# Shaping an antibody against a bacterial biotin/lipoyl-binding carrier protein

The target, a bacterial biotin/lipoyl-binding carrier protein: MPEEVKASITGVVFEVLAKPGDRVGAGDPILVLESMKMEIPVEAPRAGIVREVKAKEGETVQEGDTVALLE

The starting antibody Fv: VH: QVQLLQSGAELVRPGASVTLSCKASGYTFTDSSIHWVKQTPVRGLDWIGAFLPKIDLTASNQKVKGRAILTADKSSSTAYMELRSLTSEDSAVYYCTRLDDDGVNLVWGTGTTVTVSS VL: DVLMTQTPLSLPVSLGGQASISCRSSQSSQSKYLGNSLEWYLQKPGQSPKLLIYKISNRASGVPDRFSGSGSGTDFTLKISRVETEDLGVYYCFQIFHSTGTFGGGTKLEIK

Modelled complex:
């Protein structure tokens, strides 16, 4: 069952750090948002392998949007 | 009215800690970050750090890392800064401020004077 | 570490005159998606600082159009036409870069 990685806050995708196939641990950053003049990492909720990164750099995402999937 | 009301003046001894408060009103507390700024006559304004209440995210100046602890109580819309291991160099006026990208609602607090003396 | 250098440190001006304040950063803080966040603040004697300009050139609400900001990259300027007594105080530039804020050293605007 893939797990959804969700944006914690509304913001612009500043940098995508993970790609499909990457192994990540809990707390590892998947991508970085820019919001309220802060850089905000969106972190893996658990260890897993990145299946997909849905969000693209420059895209605005809303709080709660799925930005990546973990296997 | 957007307001940031800061706690009153503090007179403290070297080596002690102090906690400053910043009560926000007139907006949704989690919609903005709170920034803390130090002011002295010699150095002017020095940015200390920021706290983002929505996700409890903190960023701080490396010069004060480990000594300045930024927190908040969302139920009372109050931000806090604890300064530890005070020296006379920490004597200053401290502001909280609401900064966001559009600048429309940017407000500075009233300031808190901290005096560290032996 | 980003440094913000303001010049001049003290700026005497005649009432009704013009003032120009320079702010130079040691590196560009421009986000490719969000642009530059350079801001200008005024602190009048005995008061908290107040926002004048955000994102280089946008005036905050209630700021007269005799204040104008300009610049790009690492060099920025605040201009004040027809200086009034209400304009006296210390001006600061400010940027946030990678979640870290930096103020310039300040420019004190004074009447000759």
């Amino acid at each position: 069952m893939p797990e959804e990685v969700k944006a914690s806050i509304t913001g612009v995708v500043f940098e995508v750090l993970a790609k499909p196939g990457d192994r990540v641990g809990a707390g590892d950053p998947i991508l970085v948002l820019e919001s309220m003049k802060m850089e905000i990492p969106v972190e893996a909720p658990r260890a897993g392998i990145v299946r997909e990164v849905k969000a693209k750099e420059g895209e605005t995402v809303q709080e709660g949007d799925t930005v990546a999937l973990l296997e | 009215q957007v307001q940031l009301l800061q706690s009153g003046a503090e007179l403290v001894r070297p080596g002690a800690s102090v906690t400053l408060s910043c009560k926000a009103s007139g907006y949704t507390f989690t919609d903005s970050s709170i920034h803390w700024v130090k002011q002295t006559p010699v150095r002017g304004l020095d940015w200390i750090g920021a706290f983002l209440p929505k996700i409890d995210l903190t960023a701080s100046n490396q010069k004060v890392k480990g000594r300045a602890i930024l927190t908040a109580d969302k139920s009372s819309s109050t931000a806090y800064m604890e300064l530890r291991s005070l020296t006379s160099e920490d004597s200053a006026v401290y502001y909280c401020t609401r900064l966001d990208d559009d600048g429309v609602n940017l407000v500075w607090g009233t300031g808190t004077t901290v005096t560290v003396s032996s | 570490d980003v440094l913000m250098t303001q010049t001049p440190l003290s700026l005497p001006v005649s009432l009704g005159g013009q003032a120009s304040i320079s702010c130079r950063s040691s590196q560009s803080s421009q986000s490719k998606y969000l642009g530059n966040s350079l801001e200008w603040y005024l602190q009048k004697p005995g008061q908290s600082p107040k926002l004048l300009i955000y994102k280089i050139s946008n005036r905050a609400s209630g700021v007269p159009d005799r204040f104008s900001g300009s610049g790009s990259g690492t060099d920025f300027t605040l201009k004040i036409s027809r200086v009034e007594t209400e304009d006296l105080g210390v001006y600061y530039c400010f940027q946030i870069f990678h979640s870290t804020g930096t103020f310039g050293g300040g420019t004190k605007l004074e009447i000759k």

The site centres on the target's Met36–Lys37 loop and the strand running from Met38 to Pro41. The antibody's heavy chain (HC) covers a largely hydrophobic patch of Ile9, Met36, Met38 and Ile40. Its light chain (LC) meets the charged Glu34, Lys37, Glu39 and Glu57, and a second patch around Val12 and Phe14.

Antibody residues are marked HC or LC and numbered sequentially along each chain; unmarked residues belong to the target. All structures and outcomes here are computed predictions, untested by experiment.

## 1. What does LC S99D do in CDR-L3?

Predicted affinity is lower than for the starting design, which remains the parent, the best design so far. LC Ser99 hydrogen-bonds to the backbone of Glu39, whereas aspartate only grazes that residue. A negative charge beside a glutamate is plausibly unwelcome, and new HC contacts with Met36, Lys37 and Met38 do not compensate.

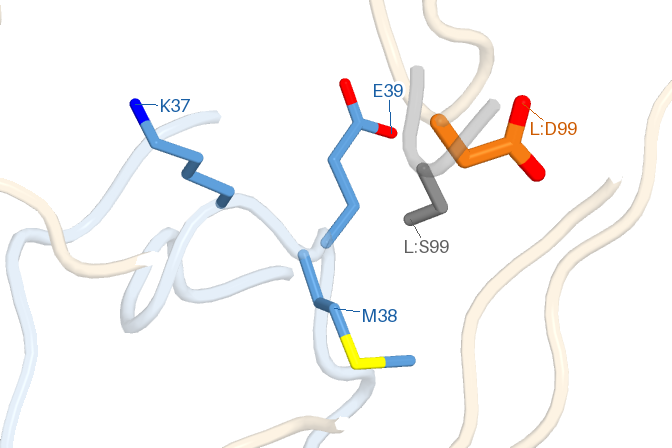
LC S99D near Lys37, Met38 and Glu39, with the old side chain gray, the new one orange and target residues blue. Dashes in these pictures mark polar contacts in a single prediction; only those that persist from model to model count as bonds in the text.

## 2. How does HC D31R + LC S31A fare?

This candidate is expected to reduce affinity. In CDR-H1, HC residue 31 hardly reaches Met36 as either aspartate or arginine. In CDR-L1, alanine gives up the serine's hydrogen bond to Glu34 and rests against Phe14. The cost cannot be assigned to either substitution alone.

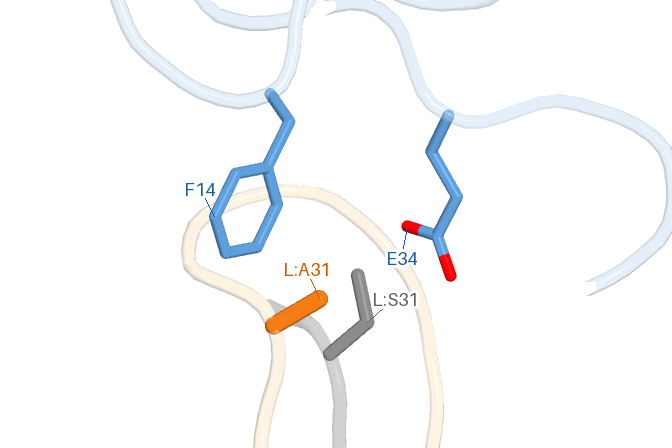
LC S31A beside Phe14 and Glu34.

## 3. What happens with HC L57F in CDR-H2?

Predicted affinity is higher, and this candidate becomes the parent. Phenylalanine lies against Met38 and Ile40, as leucine does, while nearby HC Ile55 gains contact with Ile9. The broader aromatic ring probably covers these hydrophobic side chains more fully.

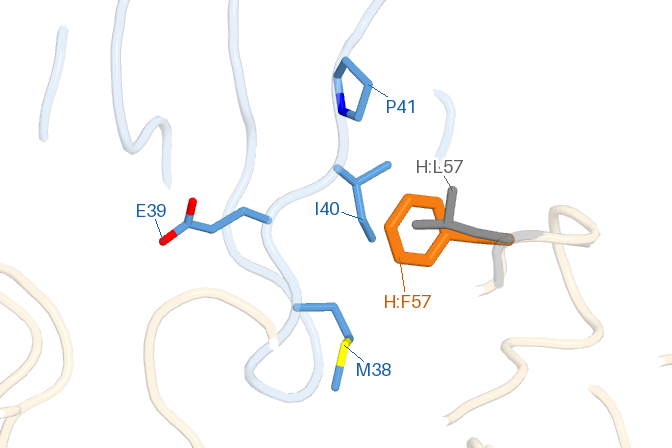
HC L57F with Met38, Glu39, Ile40 and Pro41.

## 4. What comes of LC S31H + LC I96Y?

The pair lowers predicted affinity and is dropped. LC His31 keeps the hydrogen bond to Glu34 and adds contact with Phe14. In CDR-L3, LC Ile96 touches Lys37 and Met38; tyrosine stays on Lys37 and bonds to its backbone, but leaves Met38. HC contacts also shift. Losing hydrophobic contact with Met38 may matter, although neither substitution is tested alone.

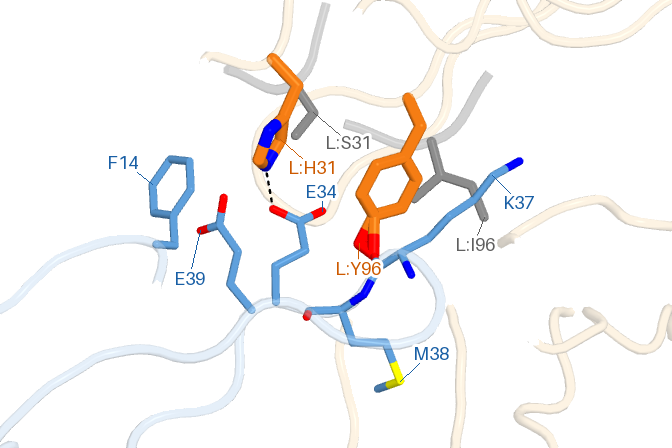
LC S31H + LC I96Y among Phe14, Glu34, Lys37, Met38 and Glu39.

## 5. How does HC D101E affect the design?

Predicted affinity is about the same, so the parent stays. This CDR-H3 residue only brushes Met36 with either acidic side chain. The extra methylene finds no new partner, and a contact gained between HC Leu52 and Ile40 brings no evident benefit.

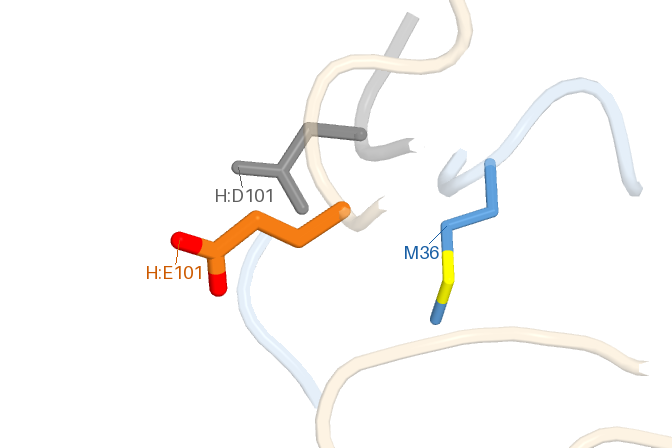
HC D101E near Met36.

## 6. What is the effect of LC S99H?

It is expected to reduce affinity sharply. Histidine retains the hydrogen bond to the Glu39 backbone and also presses against that residue, while HC Phe57 reaches Pro41. These contacts do not explain the loss. Possibly the bulky, rigid ring fits poorly so close to the target strand.

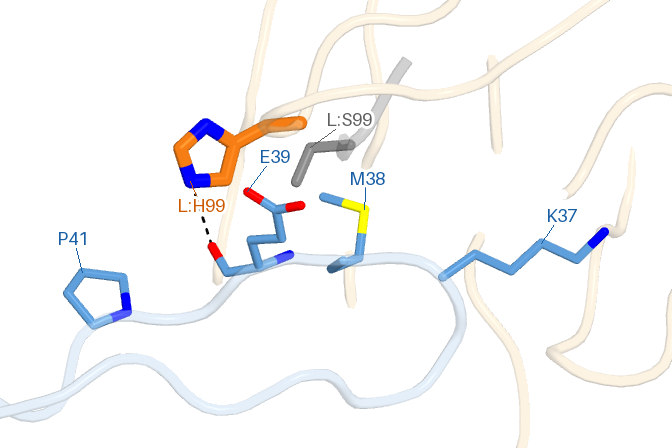
LC S99H alongside Lys37, Met38, Glu39 and Pro41.

## 7. What does LC L34G do in CDR-L1?

It leaves predicted affinity essentially unchanged and is not adopted. The parent's LC Leu34 rests on Val12 and Glu34, while glycine makes no lasting contact with the target. The leucine's packing therefore seems to contribute little.

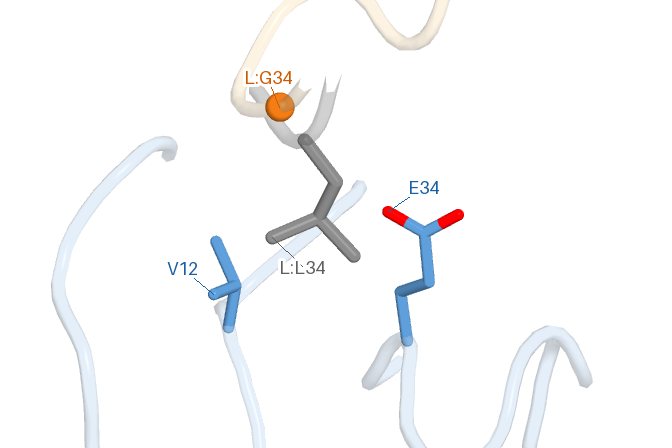
LC L34G with Val12 and Glu34.

## 8. How does HC S33N + LC S99G compare with the parent?

Predicted affinity is much lower. In CDR-H1, asparagine turns a marginal contact with Met36 into packing and a hydrogen bond to its backbone, and HC Phe57 gains Pro41. LC Gly99, however, loses the bond to the Glu39 backbone and only skims Lys37 through Glu39. That loss, perhaps with added loop flexibility, is a plausible cause, but the two effects cannot be separated.

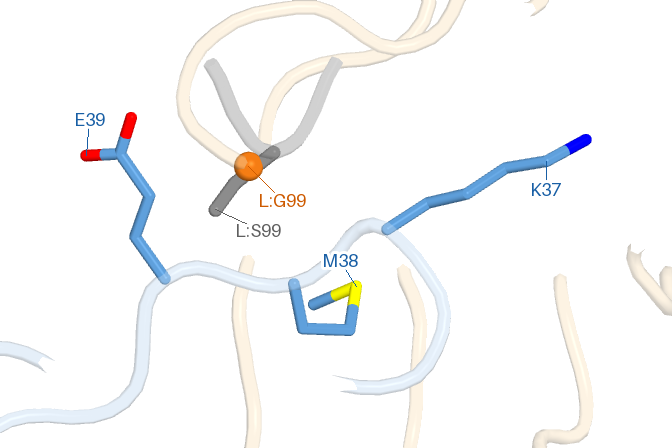
LC S99G near Lys37, Met38 and Glu39.

## 9. What happens with LC S99A?

A large drop in affinity is predicted. Alanine lacks the serine hydroxyl, and with it go the bond to the Glu39 backbone and any steady target contact at this position. HC Ile55 also loses Ile9. So large an effect from so small a substitution suggests that the hydrogen bond helps anchor CDR-L3.

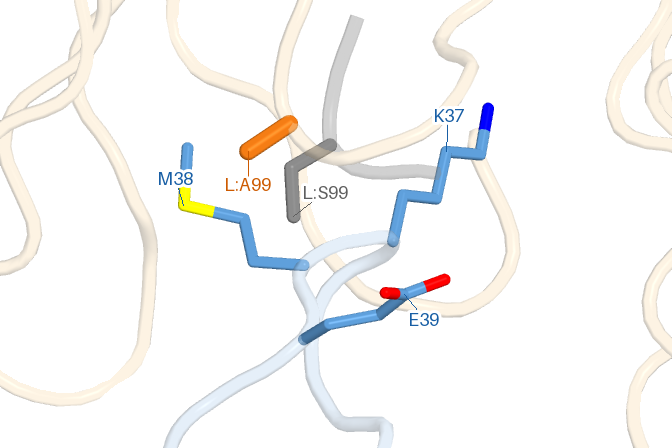
LC S99A beside Lys37, Met38 and Glu39.

## 10. What comes of LC L34Y?

Expected affinity holds level, and the parent keeps its leucine. Tyrosine still lies against Glu34 but no longer against Val12, and its hydroxyl adds no hydrogen bond to the target. The Val12 contact again looks dispensable at this position.

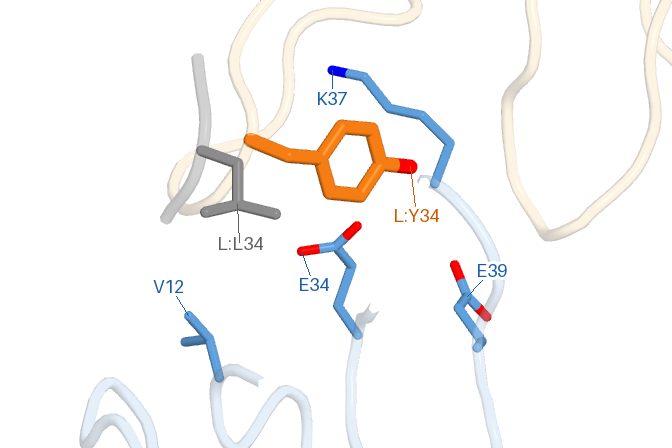
LC L34Y with Val12, Glu34, Lys37 and Glu39.

## 11. How does LC L34F fare?

No appreciable change in affinity is predicted, so the parent stands. Phenylalanine preserves the leucine's contacts with Val12 and Glu34. With glycine, leucine and both aromatic residues performing alike, this position appears indifferent to side-chain size.

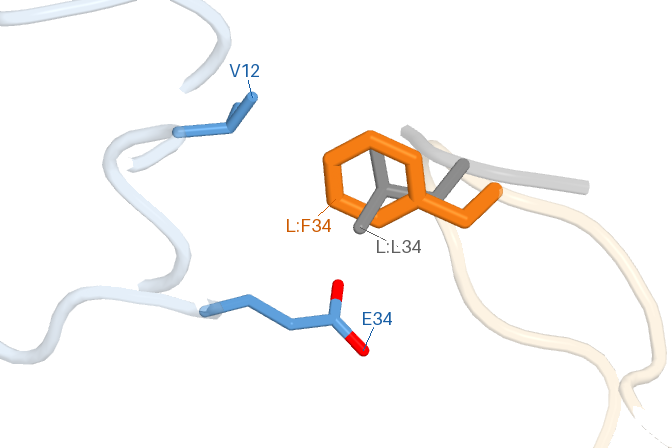
LC L34F near Val12 and Glu34.

## 12. What is the effect of LC Y33W + LC S99N?

Together they are expected to enhance affinity, and both enter the parent. In CDR-L1, LC Tyr33 lies across Val12, Phe14, Glu57 and Gly58. Tryptophan keeps all but Val12 in this model and adds a hydrogen bond to the Phe14 backbone, presumably through its indole NH.

LC Asn99 preserves the serine's bond to the Glu39 backbone while settling against Met38 and Glu39, and HC Leu52 gains Ile40. A compact, neutral amide may suit this spot where aspartate and histidine do not. Either substitution, or both, could account for the gain.

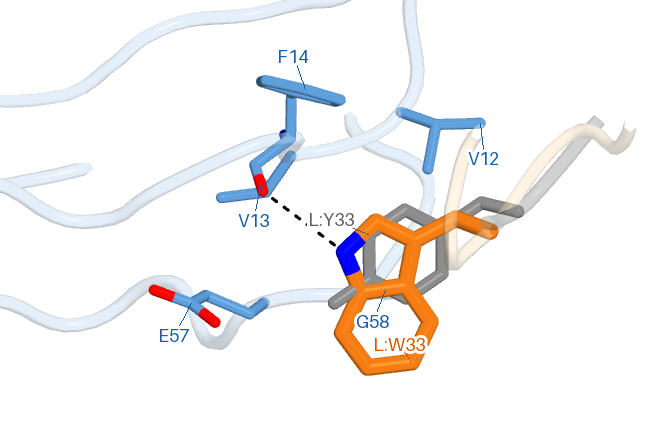
LC Y33W among Val12, Val13, Phe14, Glu57 and Gly58.

## 13. What does LC S31G do?

Predicted affinity stays about where it is, and serine is retained. Glycine loses the hydrogen bond to Glu34 and has no stable target contact. The bond thus seems to be worth little, perhaps because water can satisfy the glutamate equally well. Its loss alone is unlikely to explain candidate 2.

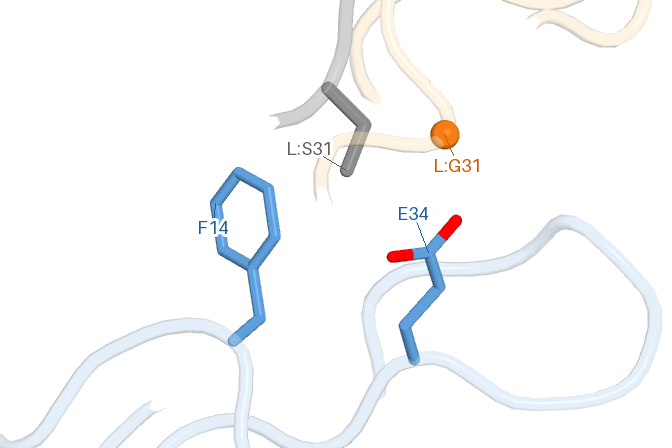
LC S31G beside Phe14 and Glu34.

## 14. How does HC S33L affect the design?

It raises predicted affinity and is carried forward. In the parent, HC Ser33 contacts only Met36, whereas leucine spans Met36 and Met38. A larger nonpolar side chain plausibly suits these flexible, hydrophobic methionines.

Neighbouring contacts rearrange too. HC Ala59 gains Met38, HC Phe57 gains Pro41, and HC Lys54 trades packing against Ile9 for packing against Glu63, while HC Leu52 lets go of Met38 and Ile40.

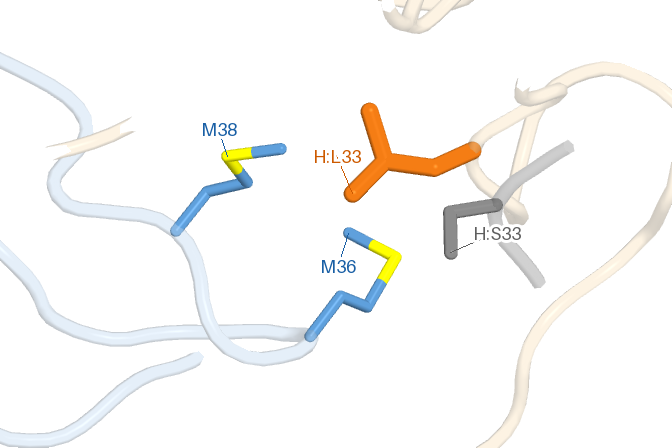
HC S33L with Met36 and Met38.

## 15. What happens with HC G103L in CDR-H3?

Predicted affinity is comparable to the parent's, and the substitution is not kept. Glycine has no consistent target contact, while leucine leans on Lys37 and hydrogen-bonds to it through its own backbone. HC Asp101 meanwhile loses its contact with Lys37, so one interaction may simply replace another.

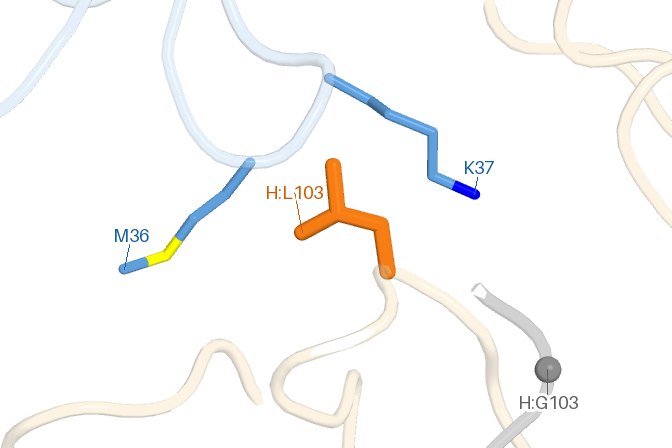
HC G103L near Met36 and Lys37, with the old binder laid onto the new pose.

## What does this target want from a binder?

The best design overall is candidate 14, which carries HC S33L + HC L57F + LC Y33W + LC S99N. Its predicted affinity is much higher than the starting design's, and its interface is modelled with confidence.

Its sequence: VH: QVQLLQSGAELVRPGASVTLSCKASGYTFTDSLIHWVKQTPVRGLDWIGAFLPKIDFTASNQKVKGRAILTADKSSSTAYMELRSLTSEDSAVYYCTRLDDDGVNLVWGTGTTVTVSS VL: DVLMTQTPLSLPVSLGGQASISCRSSQSSQSKWLGNSLEWYLQKPGQSPKLLIYKISNRASGVPDRFSGSGSGTDFTLKISRVETEDLGVYYCFQIFHNTGTFGGGTKLEIK

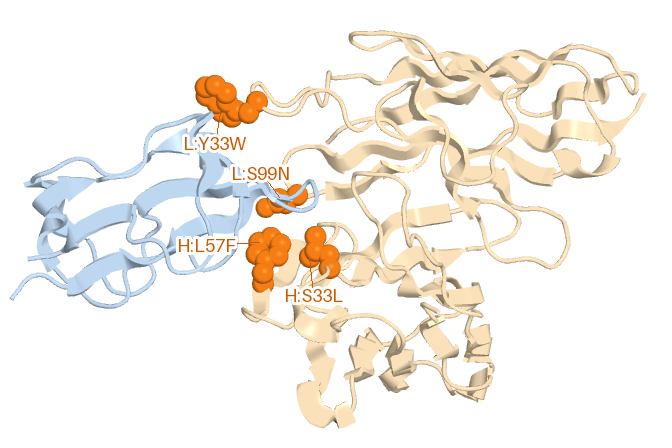
The whole final complex, with the target pale blue, the binder pale orange and side chains that differ from the start as orange spheres.

The predictions favor substantial hydrophobic side chains over the methionine patch: leucine at HC 33 across Met36 and Met38, and phenylalanine at HC 57 across Met38, Ile40 and Pro41.

At LC 99 they favor a compact, neutral side chain that hydrogen-bonds to the Glu39 backbone, either serine or asparagine. Tryptophan at LC 33, favored jointly with that asparagine, covers Val12, Phe14, Glu57 and Gly58 in the final model and bonds to the backbones of Val13 and Phe14.

Salt bridges join HC Lys54 to Glu63, LC Lys32 to Glu57 and LC Glu39 to Lys37 in both the starting and final models, though no candidate tests their worth. LC 34 tolerates varied side chains, and the single substitutions at LC 31, HC 101 and HC 103 make little predicted difference.

The predictions argue against aspartate, histidine or alanine at LC 99. Glycine there and tyrosine at LC 96 are also suspect, although each appears only in a pair. Added contacts alone do not reliably raise predicted affinity; the favored designs cover the hydrophobic patches while keeping a compact polar anchor on the Glu39 backbone.